# Fitting an antibody to a DUF7673 domain-containing protein

A site that mixes hydrophobic helices with polar loops and charged side chains poses a double problem: a binder must cover nonpolar surface while giving partners to the polar groups it hides from water. Here the target is a DUF7673 domain-containing protein from Pseudomonadaceae, and the binder is an antibody Fv.

Target: MQTDIDKDIAALEQVWQQVNECQRHREAVSRSGLPALARLVVVAQGHSGQSAVVGRFLLGLYNGPEYPLDLTSLRALDLELHNDCLAVLAMDWSPEREVHELIENGPAIWRAFVKRWG

Starting design: VH: QVQLQQSGPRLVRPSQTLSLTCAISGDSVKSNIKFWSWIRQSPSRGLEWLGRTYYLIMWLNDYAVSVKSRITVNPDTSRNQFTLQLNSVTPEDTALYYCARYAYNFDDDDGLEMYWGQGTLVTVSS VL: QSALTQPASVSGSPGQSITISCTGTSSDVLSYGDVSWYQQHPDKAPKVLLYEDSKRPSGVSSRFSGSKSGNTASLTISGLQAEDQADYHCSSEEGRYNYVFGGGTKLTVL

Numbering runs sequentially along each chain. All structures and binding effects are computed rather than measured. Each candidate is built from the reference, the best design so far.

## Heavy-chain L to F at position 56; light-chain E to D at position 93

Heavy-chain L56 rests against target A38, V41 and I103, while light-chain E93 hydrogen-bonds to the target's H47 backbone. The candidate is predicted to bind neither more nor less strongly, so the reference stands. F56 adds target V42 and I109, but the shorter D93 loses the hydrogen bond. The effects may cancel.

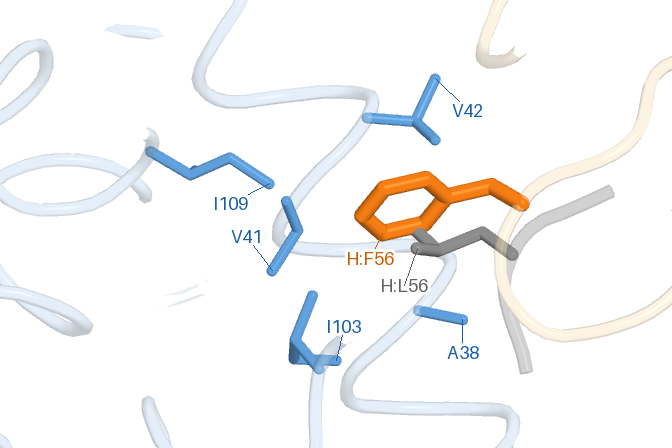
Heavy-chain L (gray) to F (orange) at position 56, with target A38, V41, V42, I103 and I109 (blue). The close-ups each come from a single predicted structure, whose polar contacts are dashed; the discussion ignores those that don't recur across predictions.

## Heavy-chain N to M at position 32, Y to F at position 104; light-chain Y to F at position 32

Heavy-chain N32 and Y104 hydrogen-bond to target E104 and H47, respectively; light-chain Y32 pairs backbones with target G49. These edits amount to a predicted loss for binding and are dropped. No reliable pose emerges, though removing two side-chain hydrogen bonds could contribute.

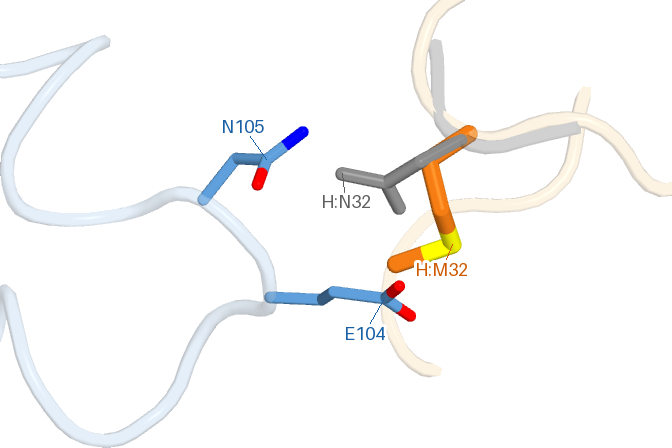
Heavy-chain N to M at position 32, with target E104 and N105.

## Light-chain G to H at position 33

This glycine only grazes target H47, S48 and G49. Given histidine, predicted binding stays level, and the reference remains. The new ring finds no lasting partner, which may explain why it adds nothing.

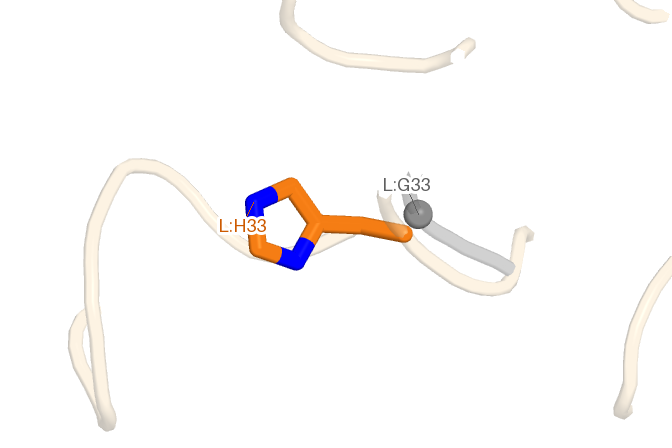
Light-chain G to H at position 33, with no target residue near enough to draw.

## Heavy-chain N to Y at position 32; light-chain G to Y at position 33, D to H at position 34

Heavy-chain N32 hydrogen-bonds to target E104. Light-chain G33 makes little contact, whereas its neighbor D34 hydrogen-bonds to target H47 and forms a salt bridge with target R116. Adding these edits is expected to make binding far weaker, so none is kept. The pose is uncertain; added bulk or the missing carboxylate could be responsible.

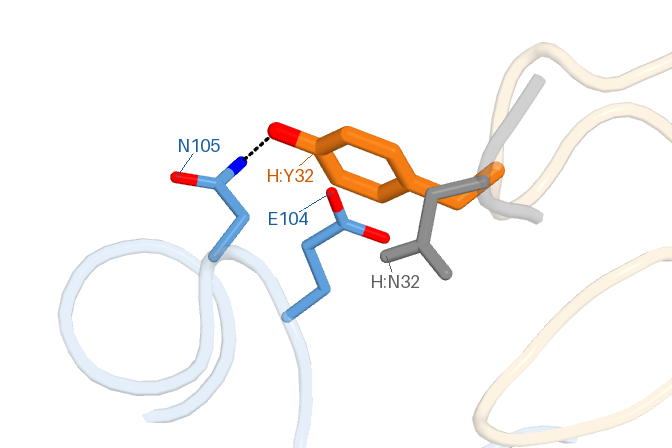
Heavy-chain N to Y at position 32, with target E104 and N105.

## Heavy-chain L to Y at position 56, M to V at position 58

The leucine covers target A38, V41 and I103, and the methionine covers target L34 and P35. The edits leave a much weaker predicted binder, which is discarded. With no dependable pose, one can only suspect that a hydroxyl or a shorter, branched side chain suits this nonpolar patch poorly.

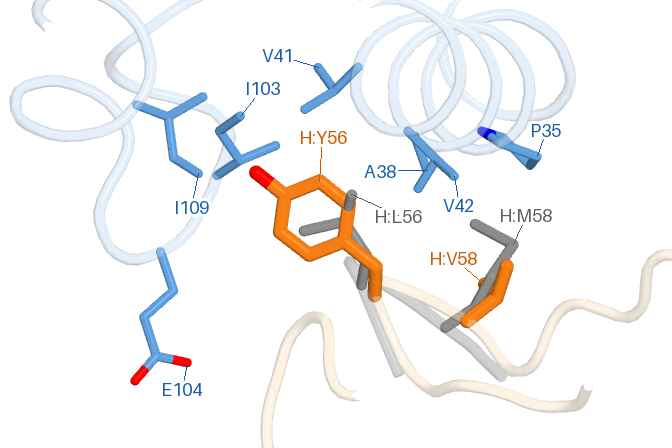
Heavy-chain L to Y at position 56 and M to V at position 58, with target P35, A38, V41 and I103.

## Heavy-chain R to Y at position 52

This arginine just brushes target V42. Set against the reference, the candidate is indistinguishable in computed binding and is not adopted. Tyrosine makes no persistent contact, suggesting a peripheral position.

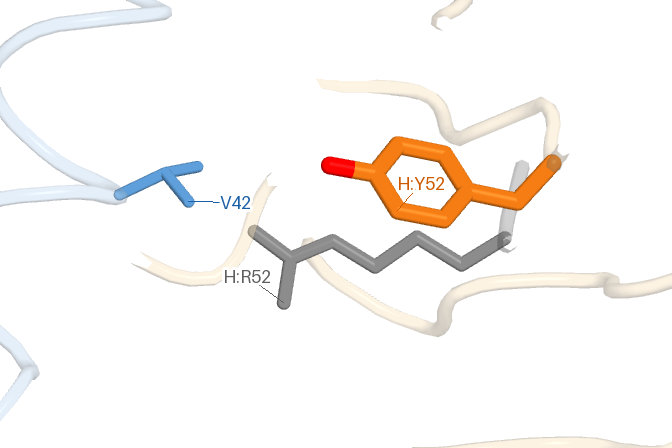
Heavy-chain R to Y at position 52, with target V42.

## Light-chain E to R at position 52, G to N at position 95

The glutamate lies against target H47, and the glycine skims target S48 and Q50. This candidate is the stronger predicted binder and becomes the reference.

Light-chain R52 hydrogen-bonds to target H47, despite the nearby positive charge of target R116, while light-chain N95 makes only faint contacts. Heavy-chain D110 gains a salt bridge to that same R116. This polar network plausibly helps, but neither edit is isolated.

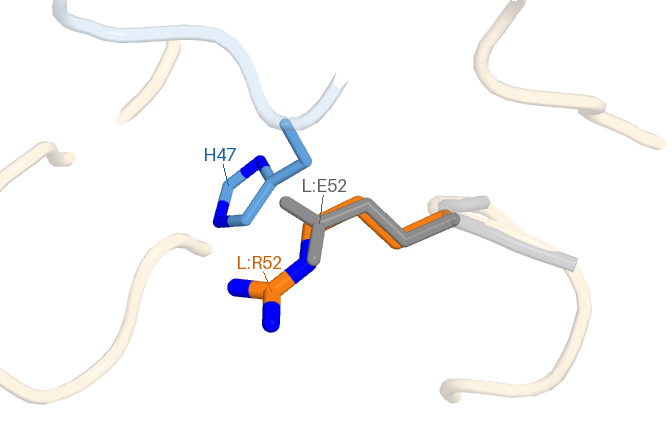
Light-chain E to R at position 52, with target H47.

## Heavy-chain L to F at position 56; light-chain Y to Q at position 32, D to N at position 34

Heavy-chain L56 now contacts target A38 and V41, while light-chain Y32 and D34 skirt the target's H47–G49 loop. The combination is a predicted loss for binding and is set aside. F56 again covers more surface, and the light-chain contacts remain marginal. The contacts do not explain the decline.

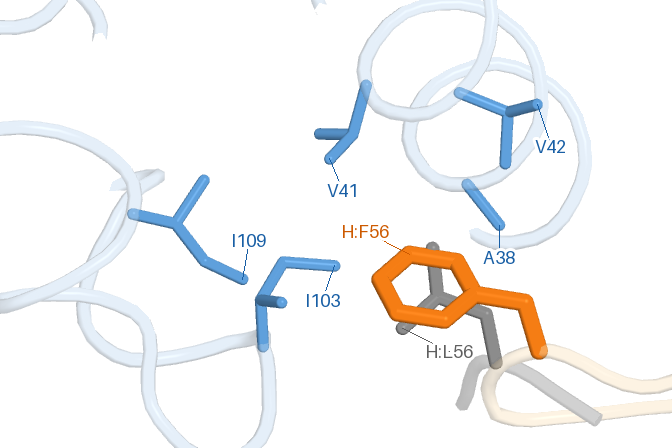
Heavy-chain L to F at position 56, with target A38, V41, V42, I103 and I109.

## Light-chain D to Y at position 34, R to Q at position 52, Y to K at position 97

The aspartate grazes target H47, the arginine hydrogen-bonds to it, and the tyrosine hydrogen-bonds to target D78. Given these edits, modelled binding drops sharply, and the reference holds. Light-chain Y34 and Q52 merely lean on target H47, while light-chain K97 pairs with target E80 as light-chain R96 loses that salt bridge. Two hydrogen bonds thus disappear, apparently uncompensated.

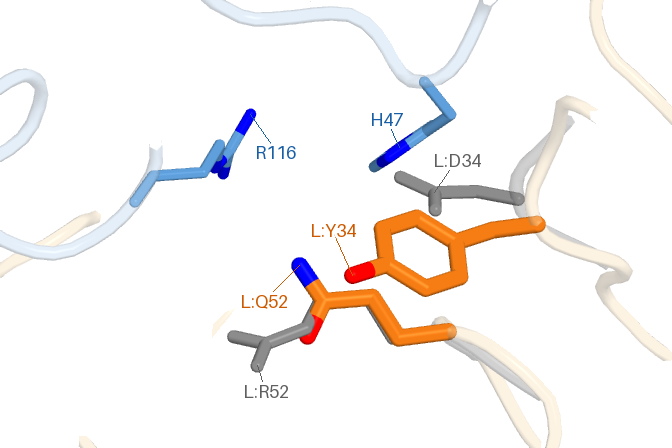
Light-chain R to Q at position 52 and D to Y at position 34, with target H47 and R116.

## Heavy-chain N to H at position 32, D to Y at position 110; light-chain N to Y at position 95

Both asparagines scarcely touch the target, whereas heavy-chain D110 bonds to target H47 and R116. These edits are expected to make binding much weaker and are rejected. Heavy-chain H32 gains a hydrogen bond to target E104, but heavy-chain Y110 trades both polar bonds for packing against target Q45 and R116. Losing the charge is a likely cause.

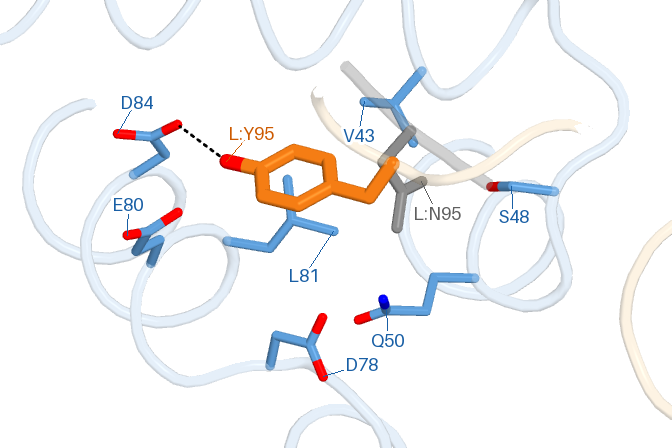
Light-chain N to Y at position 95, with target S48, Q50, D78 and E80.

## Light-chain Y to S at position 32

This tyrosine hardly reaches target S48 and G49. The edit leaves a stronger predicted binder, which becomes the reference. Serine has no stable contact itself, but light-chain N95 gains hydrogen bonds to target S48 and S51, and light-chain R96 leaves the like-charged target R39. A smaller side chain may let neighboring loops settle better.

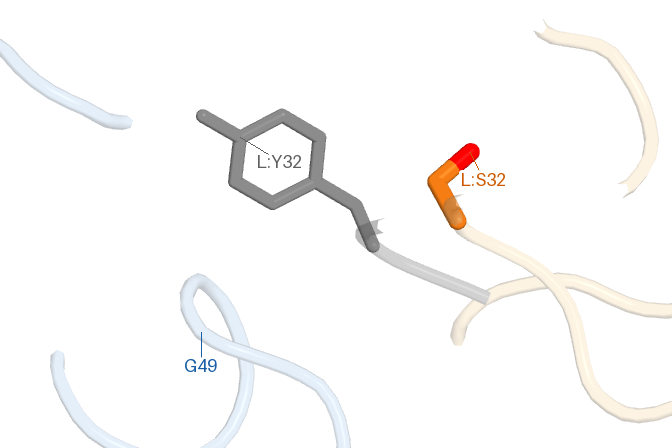
Light-chain Y to S at position 32, with target G49.

## Heavy-chain I to V at position 33, D to L at position 110; light-chain Y to E at position 97

Heavy-chain I33 brushes target V42 and Q45, heavy-chain D110 links target H47 and R116, and light-chain Y97 covers target V42 and V43. Against the reference, computed binding is far inferior, so the edits are discarded. The pose shifts: V33 stays marginal, L110 cannot form the salt bridge, and E97 approaches target E80. Lost attraction and new repulsion probably combine.

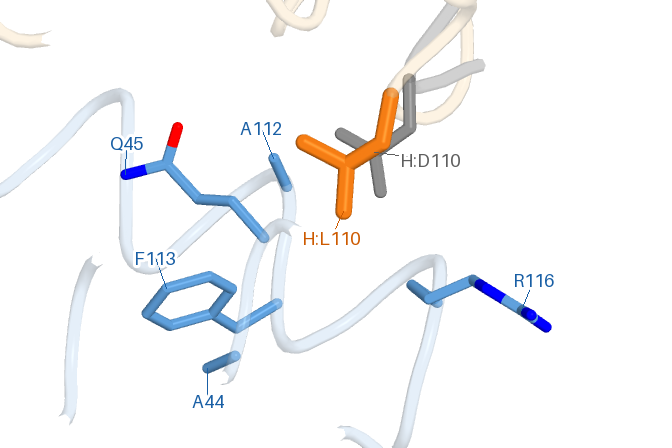
Heavy-chain D to L at position 110, with target Q45, A112 and R116.

## Heavy-chain I to L at position 33, F to D at position 106; light-chain N to R at position 98

Heavy-chain I33 skims target V42 and Q45, heavy-chain F106 rests on target Q45, and light-chain N98 has no regular partner. This candidate is predicted to be the stronger binder and replaces the reference. L33 remains marginal, D106 makes no lasting contact, and R98 forms a salt bridge with target D78. That pairing is a plausible reason, although the edits are not separated.

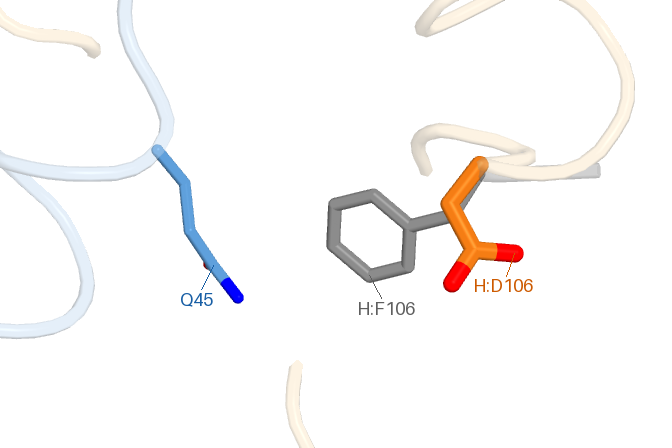
Heavy-chain F to D at position 106, with target Q45.

## Heavy-chain L to F at position 60

This leucine sits against target P35. The edit is a large predicted loss for binding and is not kept. Phenylalanine also reaches target A38, but heavy-chain L56 loses target I103. The larger ring may disturb neighboring packing.

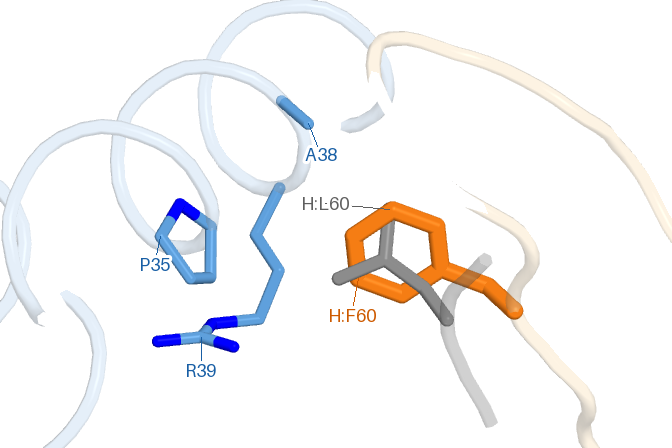
Heavy-chain L to F at position 60, with target P35, A38 and R39.

## The edits carried forward

The best design carries heavy-chain L33 and D106 with light-chain S32, R52, N95 and R98. It is predicted to bind far better than the start, with a confidently modelled interface.

Final design: VH: QVQLQQSGPRLVRPSQTLSLTCAISGDSVKSNLKFWSWIRQSPSRGLEWLGRTYYLIMWLNDYAVSVKSRITVNPDTSRNQFTLQLNSVTPEDTALYYCARYAYNDDDDDGLEMYWGQGTLVTVSS VL: QSALTQPASVSGSPGQSITISCTGTSSDVLSSGDVSWYQQHPDKAPKVLLYRDSKRPSGVSSRFSGSKSGNTASLTISGLQAEDQADYHCSSEENRYRYVFGGGTKLTVL

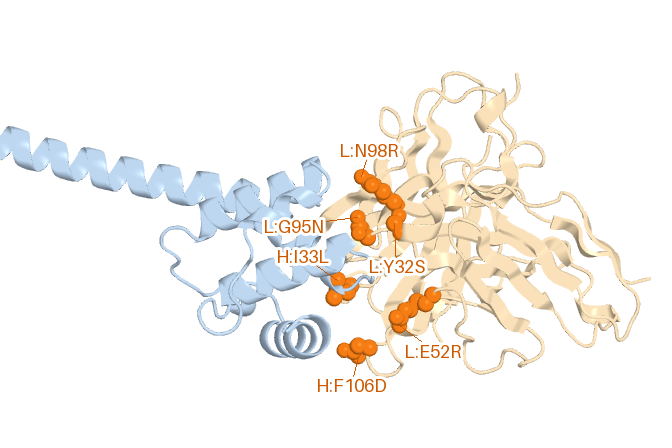
The final complex, with the target pale blue, the binder pale orange and changed side chains as orange spheres.

The predictions favor nonpolar side chains over the target's L34–V42 helix and I103: aromatics at heavy-chain 35 and 54, and leucine, isoleucine, methionine and leucine at heavy-chain 56, 57, 58 and 60. They favor hydrogen-bonding partners around target H47, namely light-chain D34 and R52 and heavy-chain D110, whose charge also complements target R116. Light-chain N95, Y97 and R98 meet target S48, V43 and D78, respectively, and a small serine suits light-chain 32.

The clearest thing to avoid is phenylalanine at heavy-chain 60. On the weaker evidence of combined edits, the predictions also discourage replacing heavy-chain N32, heavy-chain D110 or light-chain D34, or placing either charge at light-chain 97.